# Antibody Fv design against a DUF4351 protein

The target is the DUF4351 domain-containing protein from *Actinomadura fibrosa*.

Target sequence: MTSPTWIASTPIGREHFALGQAEGKAEGKAEAVLRVLNTRGVHVPSNVRSRINACTDQTELDALLDRALTATTTDDLFD

Starting Fv, numbered sequentially along each chain: VH: QVQLVQSGAEVKKPGSSVKVSCKASGYPSDRYEVHWVRQAPGQGLEWMGWILPSRGKTQYNEKFKGRVTITADKSTSTAYMELSSLRSEDTAVYYCARLEDDVTYWGQGTTVTVSS VL: DIQMTQSPSSLSASVGDRVTITCKASQNIRKYLAWYQQKPGKAPKSLISSATTLVSGVPSRFSGSGSGTDFTLTISSLQPEDFATYFCQQDYDEPLTFGQGTKVEIK

This is the structural model for those sequences.
């Protein structure tokens, strides 16, 4: 994905674009975790959905996604 | 700490609409769901729905679906709840609430009185 | 919808008493139950999350127990500032639902 030319031409513009990409990736990964759990028929308590949606750490989100593939309950997502 | 500050009390006529605001301050984040809950005089709490401001995703209690609209403005860290076709039984204190790290933070409440 | 039933609806107790409030869910909600305190004219305040976890800043005389369908809030030694209404709430499934509340009056 390439940034628009005007954003890439300023230091502030580059920083804001990078932050937006990181937030978009976090949001996308959180959605993916929830989608995998739903597809597998694992009930996601409203409390847990909120916690997943609030997560911004990419390493933690990757771990959540990996565990969502085999979890039997949402307790299996968190260590 | 996060503080949720709501708009002031309103007196409305039946059939009209009300829009209540809920502004987050302190260390606001658009990744936490903002819930709306109401409490009629002398009664318990009733969940109305939520919005996830980061994505604009909403869920509504079916009881209110069709009359309630929940929105958010990420740039101002403010959520809104609009209830239309007001009836006298909609007289209540309306709260916004945000679940953060297993703790629920509540706004101070907005009294909406529906009378002729 | 998950129905939450509290008992008692009200009680009167003296300072120093042990107070127990129960909450029953109409189906298994595992640990996903919260307790709130509400004083007249004020918003609710979190006491307990996930059935047993004491919220930071809440006095240790408050405790929660239970899982599944039967839950208990205990105040080990009632204090004058504990005069309030207490609500349980399930956050397992939508619509989120609350118990009808328990009013605690200090004699």
């Amino acid at each position: 994905m390439t940034s628009p030319t005007w954003i890439a031409s300023t230091p502030i513009g580059r920083e804001h674009f990078a932050l937006g990409q990181a937030e978009g990736k976090a949001e996308g990964k959180a959605e993916a975790v929830l989608r995998v759990l739903n597809t597998r028929g694992v009930h996601v308590p409203s409390n847990v959905r909120s916690r997943i949606n609030a997560c911004t750490d990419q390493t933690e989100l990757d771990a959540l996604l990996d565990r969502a593939l085999t979890a039997t309950t949402t307790d299996d997502l968190f260590d | 700490q996060v503080q949720l500050v709501q708009s002031g009390a309103e007196v409305k006529k039946p059939g009209s609409s009300v829009k209540v605001s809920c502004k987050a301050s302190g260390y606001p984040s658009d990744r936490y769901e903002v819930h709306w809950v109401r409490q009629a005089p002398g009664q318990g709490l009733e969940w109305m729905g939520w919005i996830l401001p980061s994505r604009g995703k909403t869920q509504y209690n079916e009881k209110f679906k069709g009359r309630v609209t929940i929105t958010a403005d990420k740039s101002t860290s403010t959520a809104y709840m609009e209830l239309s076709s007001l009836r006298s039984e909609d007289t209540a204190v309306y709260y916004c609430a945000r679940l953060e790290d297993d703790v629920t933070y509540w706004g101070q409440g907005t009294t909406v009185t529906v009378s002729s | 919808d998950i129905q939450m039933t509290q008992s008692p609806s009200s009680l009167s107790a003296s300072v120093g008493d042990r107070v127990t409030i129960t909450c029953k869910a109409s189906q298994n909600i595992r640990k996903y139950l919260a307790w709130y305190q509400q004083k007249p004219g004020k918003a609710p305040k979190s006491l307990i999350s996930s059935a047993t976890t004491l919220v930071s800043g809440v006095p240790s005389r408050f405790s929660g127990s239970g899982s599944g369908t039967d839950f208990t809030l205990t105040i080990s030694s009632l204090q004058p500032e504990d005069f309030a209404t207490y609500f349980c709430q399930q956050d397992y499934d939508e619509p989120l639902t609350f118990g009808q509340g328990t009013k605690v009056e200090i004699k």

All structures and binding effects here are predictions from scoring modelled interfaces, not measurements.

## 1. Heavy-chain R55→K, light-chain L96→Q

Heavy-chain R55 lies against target E27 and E31, forming a salt bridge with E31, while light-chain L96 only grazes target S46. The design scores about level with the starting Fv, which remains the template, the base for further changes. Lysine keeps the salt bridge and glutamine rests against S46. A positive charge may be enough at heavy-chain 55.

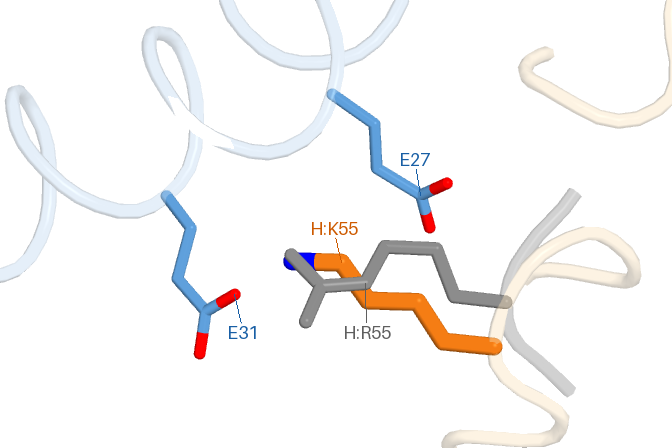
Heavy-chain R55→K beside target E27 and E31, with the old side chain gray, the new one orange and target residues blue. Each close-up shows one of several predicted models, with close polar atoms joined by dashes; only those that persist from model to model count as bonds in the text.

## 2. Heavy-chain W50→I, light-chain Y32→V

Heavy-chain W50 rests on target R49, and light-chain Y32 covers target P45, N47 and V48. Replacing both is predicted to destabilize the complex severely. The design has no reliable pose, so its contacts are unknown. Branched aliphatic side chains probably cannot replace the broad rings, though either loss could be responsible.

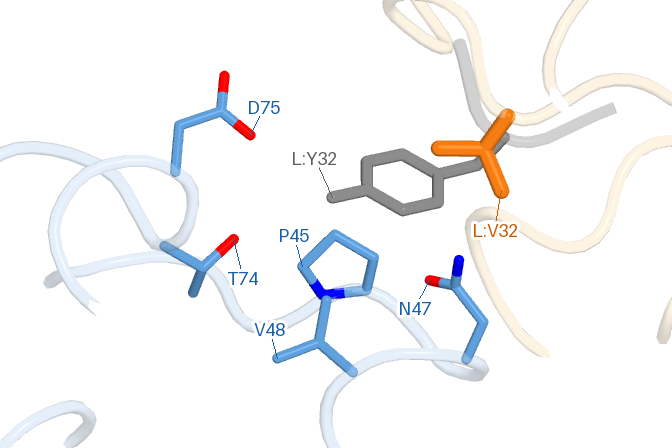
Light-chain Y32→V with target P45, N47, V48, T74 and D75.

## 3. Light-chain D93→Q and E94→T

Light-chain D93 brushes target H43 and S46, and its neighbor E94 forms a salt bridge with target R49. By the score, the design is far inferior. Glutamine makes the same faint contacts, but threonine only skims S46, and heavy-chain E33 loses its hydrogen bond to target S50. The missing charge pair with R49 is the likeliest cause.

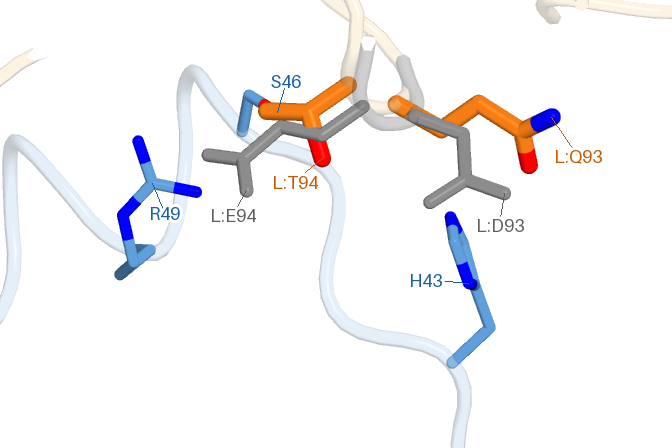
Light-chain D93→Q and E94→T near target H43, S46 and R49.

## 4. Light-chain R30→T and Y32→H

Light-chain R30 pairs with target D75, while light-chain Y32 lies over target P45, N47 and V48. These changes are predicted to destabilize the complex. Threonine finds no lasting contact. Histidine touches P45 and hydrogen-bonds to N47 but misses V48, and light-chain D91 loses a hydrogen bond to N47. Both the lost salt bridge and the smaller ring may contribute.

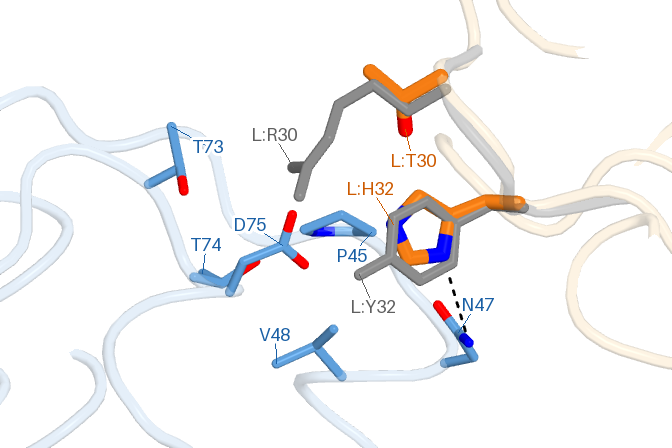
Light-chain R30→T and Y32→H with target P45, N47, V48 and T73 to D75.

## 5. Heavy-chain E100→I and D102→R, light-chain D91→N

Heavy-chain E100 has no stable target contact, and heavy-chain D102 hydrogen-bonds to target N47. Light-chain D91 bonds to N47 too, and pairs its backbone with that of target S46 and N47. The result is inferior by the score. Neither new heavy-chain residue engages the target, and asparagine keeps only the S46 backbone bond and packing against N47. Contacts gained elsewhere apparently do not offset the thinner bonding around N47.

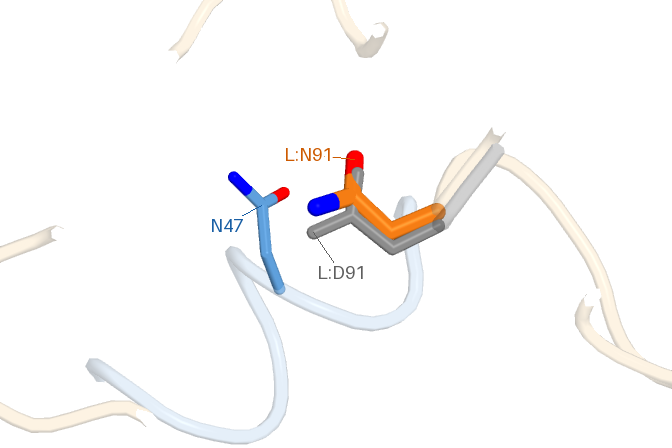
Light-chain D91→N beside target N47.

## 6. Heavy-chain L52→I, light-chain Y32→F

Heavy-chain L52 leans on target N53, and light-chain Y32 on target P45, N47 and V48. Predicted stability is essentially unchanged, and the template stays. Both replacements preserve those contacts, although heavy-chain D102 loses its bond to N47. In this template, the tyrosine's ring seems to matter more than its hydroxyl.

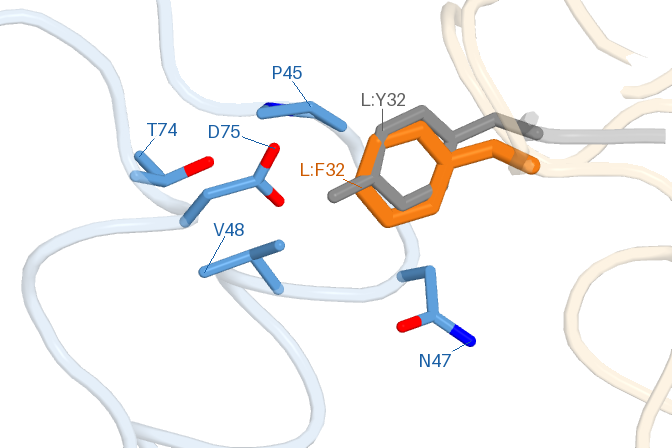
Light-chain Y32→F with target P45, N47, V48, T74 and D75.

## 7. Heavy-chain R31→M and E33→Q

Heavy-chain R31 touches target E27 and A54 and hydrogen-bonds to the backbone of target N53. Heavy-chain E33 forms a salt bridge with target R49 and a hydrogen bond with target S50. A large destabilization is predicted. Methionine lies against target A54 and T56, and glutamine merely touches S50. Heavy-chain W50 also comes off R49, and heavy-chain R55 off target E31. Neutral replacements seem unable to sustain this polar network.

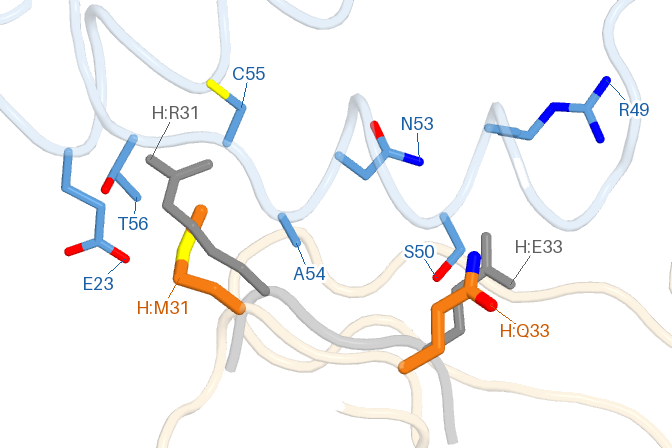
Heavy-chain R31→M and E33→Q with target E23, R49, S50 and N53 to T56.

## 8. Heavy-chain L52→Q and T104→V

Heavy-chain L52 sits against target N53, whereas heavy-chain T104 has no consistent target contact. The design is superior by the score and becomes the template. Glutamine hydrogen-bonds to the N53 backbone, which leucine's side chain cannot do, and valine stays out of the interface. The new bond is a plausible reason, but an indirect effect of valine cannot be excluded.

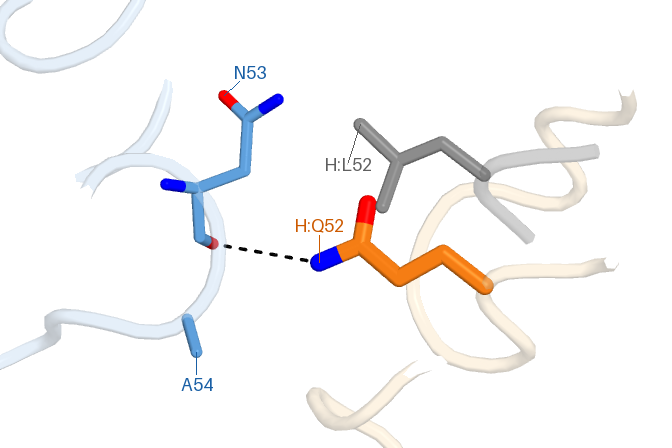
Heavy-chain L52→Q beside target N53 and A54.

## 9. Heavy-chain R55→Y and D102→G, light-chain Y32→Q

In this template, heavy-chain R55 forms a salt bridge with target E27 and a hydrogen bond with target N53. Heavy-chain D102 bonds to target N47, and light-chain Y32 covers target P45, N47 and V48. The changes are predicted to destabilize the complex greatly. Tyrosine packs against E27 and N53 without bonding, glycine makes no contact, and glutamine reaches only P45. Losing both a charge pair and an aromatic face probably explains the drop.

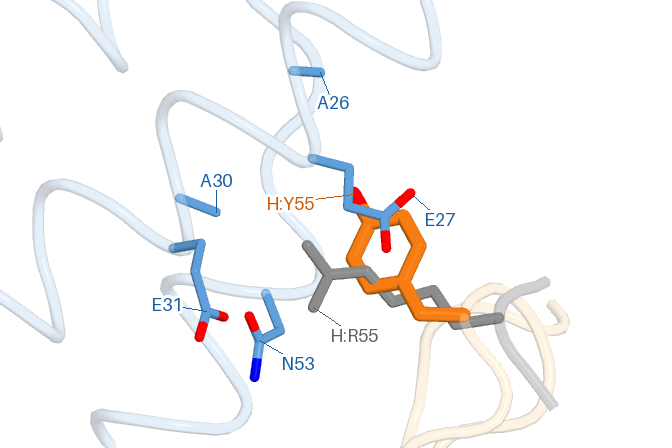
Heavy-chain R55→Y with target A26, E27, A30, E31 and N53.

## 10. Light-chain Y32→L and Y92→T

Both light-chain tyrosines flank target P45, with Y32 also touching target N47 and V48, and Y92 touching target H43 and backbone-bonding to target S46. The score ranks this design as far inferior. No dependable pose emerges. Aromatic rings stack well on proline, so removing both may leave this loop without a seat.

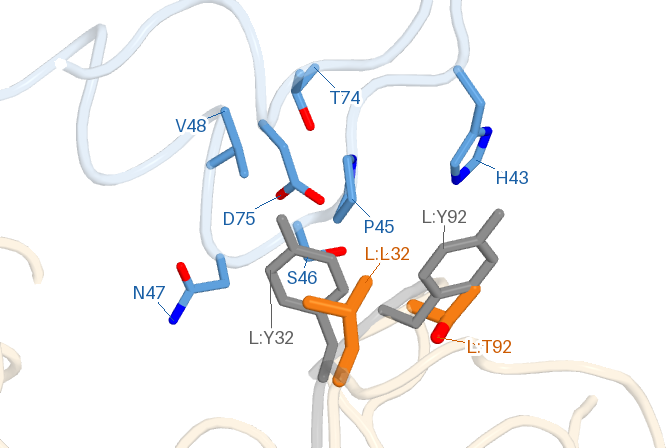
Light-chain Y32→L and Y92→T laid onto the template's pose, with target H43, P45 to V48, T74 and D75.

## 11. Heavy-chain Y32→A, light-chain L96→D

Heavy-chain Y32 rests on target A54, and light-chain L96 makes only glancing contact with target S46. Together the changes are predicted to stabilize the complex, and both enter the template. Alanine hardly reaches A54, but aspartate hydrogen-bonds to S46. Heavy-chain E33 gains a bond to target N53, while heavy-chain Q52 trades its bond there for packing, which weakens the explanation offered for design 8. Aspartate may suit the serine hydroxyl, and alanine may let neighbors resettle.

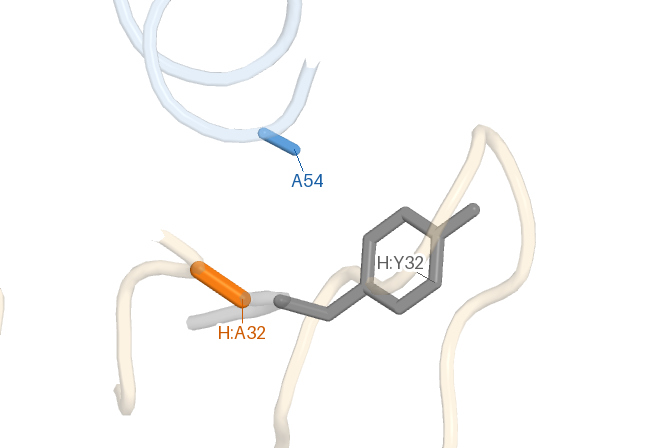
Heavy-chain Y32→A beside target A54.

## 12. Light-chain Y32→F and D91→I

Besides its packing, light-chain Y32 now hydrogen-bonds to target T74 and D75. Light-chain D91 makes several bonds to target S46 and N47. This design is far inferior by the score. Phenylalanine retains the packing but neither bond, while isoleucine keeps just one backbone bond to S46 and contact with N47. Stripping polar groups from both sites probably leaves their partners unsatisfied.

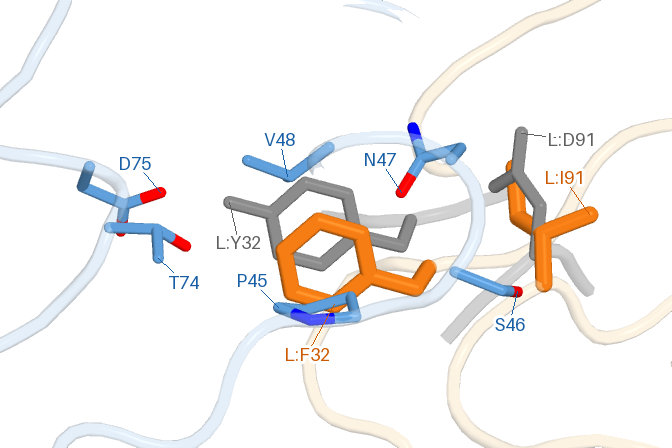
Light-chain Y32→F and D91→I with target P45 to V48, T74 and D75.

## 13. Heavy-chain L99→P, light-chain Y32→S

Heavy-chain L99 skims target S50 and A54, while light-chain Y32 links the target's P45–V48 stretch to its T74 and D75. The prediction is a destabilized complex. Proline makes the same faint contacts. Serine bonds to target N47 but gives up the tyrosine's packing and bonds, and light-chain D91 loses a bond to N47. A hydroxyl without the ring seems too short to span this site.

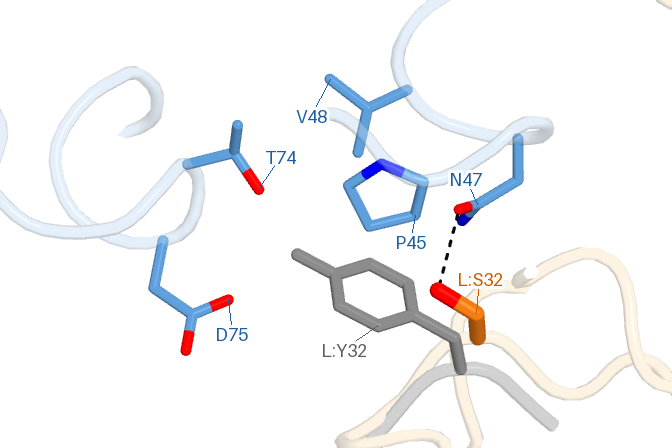
Light-chain Y32→S with target P45, N47, V48, T74 and D75.

## 14. Heavy-chain R31→N and S54→N, light-chain Y92→F

Heavy-chain R31 bonds to the backbone of target I52, N53 and C55, and heavy-chain S54 bonds to target E27. Light-chain Y92 lies against target H43 and P45. The score is about the same, so the template is kept. Asparagine at 31 retains the N53 bond, asparagine at 54 still bonds to E27, and phenylalanine reproduces the tyrosine's contacts. Hydrogen-bond donors and a plain ring appear sufficient here.

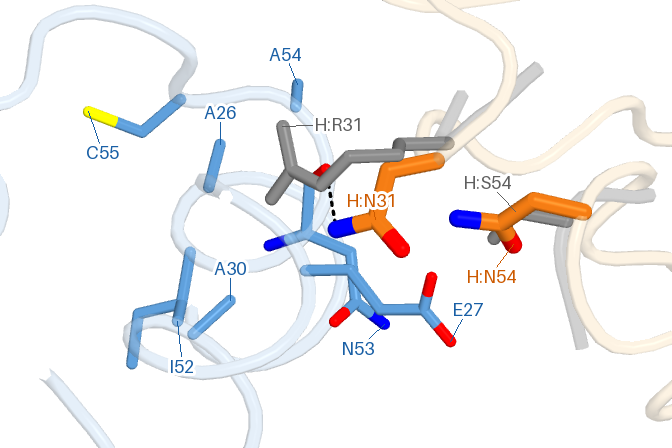
Heavy-chain R31→N and S54→N with target A26, E27, A30 and I52 to C55.

## 15. Heavy-chain A32→G, light-chain Y32→H

Heavy-chain A32 is in marginal contact with target A54. Light-chain Y32 packs against target P45, N47 and V48 and bonds to target T74 and D75. The pair is predicted to be strongly destabilizing. Histidine bonds to N47 but misses V48, T74 and D75. Glycine only brushes target N53 and may loosen its loop, since heavy-chain D30 now sits unfavorably close to the like charge of target E23.

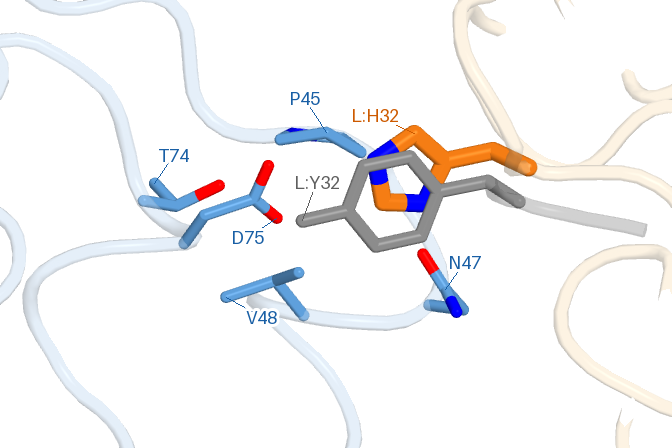
Light-chain Y32→H with target P45, N47, V48, T74 and D75.

## 16. Heavy-chain D101→K, light-chain T52→S and D91→E

Heavy-chain D101 grazes target A54, light-chain T52 has no regular target contact, and light-chain D91 bonds to target S46 and N47. Superior by the score, this design becomes the template. Lysine lies against target C55 and forms a salt bridge with target E60. Glutamate preserves all of aspartate's contacts, and serine stays clear of the target. The new charge pair is the most plausible gain, although it is not tested alone.

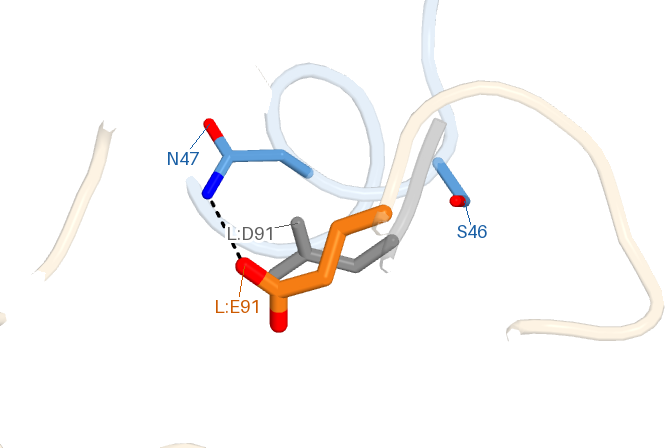
Light-chain D91→E beside target S46 and N47.

## 17. Heavy-chain Q52→N, light-chain Y32→F and E94→D

Heavy-chain Q52 rests on target N53, light-chain Y32 bonds to target T74 and D75, and light-chain E94 pairs with target R49. These conservative changes are predicted to destabilize the complex substantially. Aspartate keeps the salt bridge, but asparagine scarcely reaches N53, and phenylalanine packs without bonding. Light-chain R30 also lets go of target T73. The hydroxyl, dispensable in design 6, may matter now that it has partners.

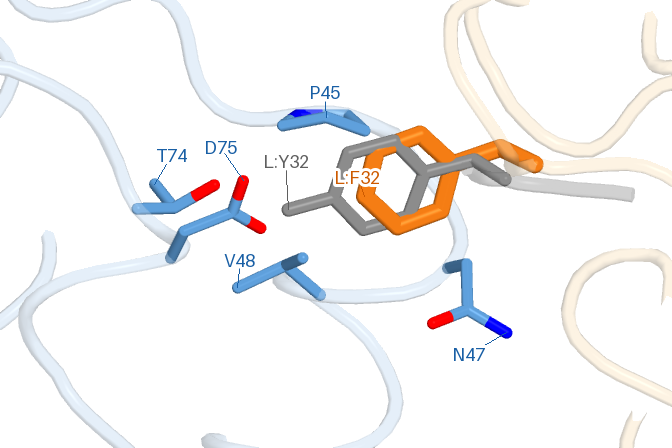
Light-chain Y32→F with target P45, N47, V48, T74 and D75.

## 18. Heavy-chain S54→K, light-chain D96→H

Heavy-chain S54 hydrogen-bonds to target E27, and light-chain D96 to target S46. The design proves far inferior by the score. Lysine forms a salt bridge with target E23 instead, histidine touches S46 without bonding, and heavy-chain R31, E33 and Q52 all lose contacts with target N53. One new charge pair apparently cannot repay these losses.

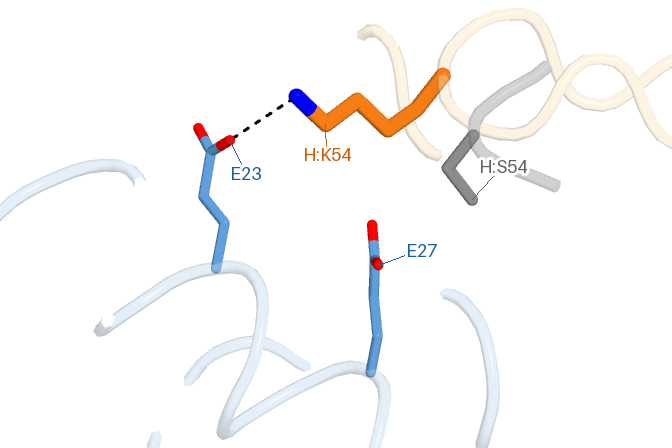
Heavy-chain S54→K with target E23 and E27.

## What the target favors

Design 16 is the best overall, far superior to the start by the score and with a confidently predicted interface. It carries heavy-chain Y32→A, L52→Q, D101→K and T104→V, and light-chain T52→S, D91→E and L96→D.

Final sequence: VH: QVQLVQSGAEVKKPGSSVKVSCKASGYPSDRAEVHWVRQAPGQGLEWMGWIQPSRGKTQYNEKFKGRVTITADKSTSTAYMELSSLRSEDTAVYYCARLEKDVVYWGQGTTVTVSS VL: DIQMTQSPSSLSASVGDRVTITCKASQNIRKYLAWYQQKPGKAPKSLISSASTLVSGVPSRFSGSGSGTDFTLTISSLQPEDFATYFCQQEYDEPDTFGQGTKVEIK

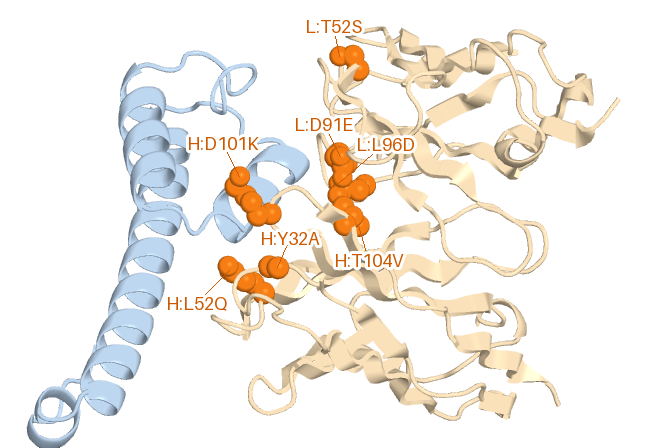
The final complex, with the target pale blue, the binder pale orange and side chains that differ from the start as orange spheres.

Because every design combines changes, preferences at single positions are inferences. Around the target's H43–V48 stretch, the predictions favor tyrosine at light-chain 32, whose hydroxyl also reaches target T74 and D75, and an aromatic ring at light-chain 92. Acidic side chains at light-chain 91 and 96 suit target N47 and S46.

Charge matching carries much of the rest. Target R49 is best met by acids at heavy-chain 33 and light-chain 94, with heavy-chain W50 against it. Target E27 and E31 favor a basic residue at heavy-chain 55, as target E60 does at heavy-chain 101 and target D75 at light-chain 30. Near target E27 and N53, the predictions favor hydrogen-bond donors at heavy-chain 31 and 54 and glutamine at heavy-chain 52.

They argue against shrinking light-chain Y32, removing its hydroxyl once it is bonded, neutralizing the acids that face target R49 and N47, or trading established hydrogen bonds for a single outlying salt bridge.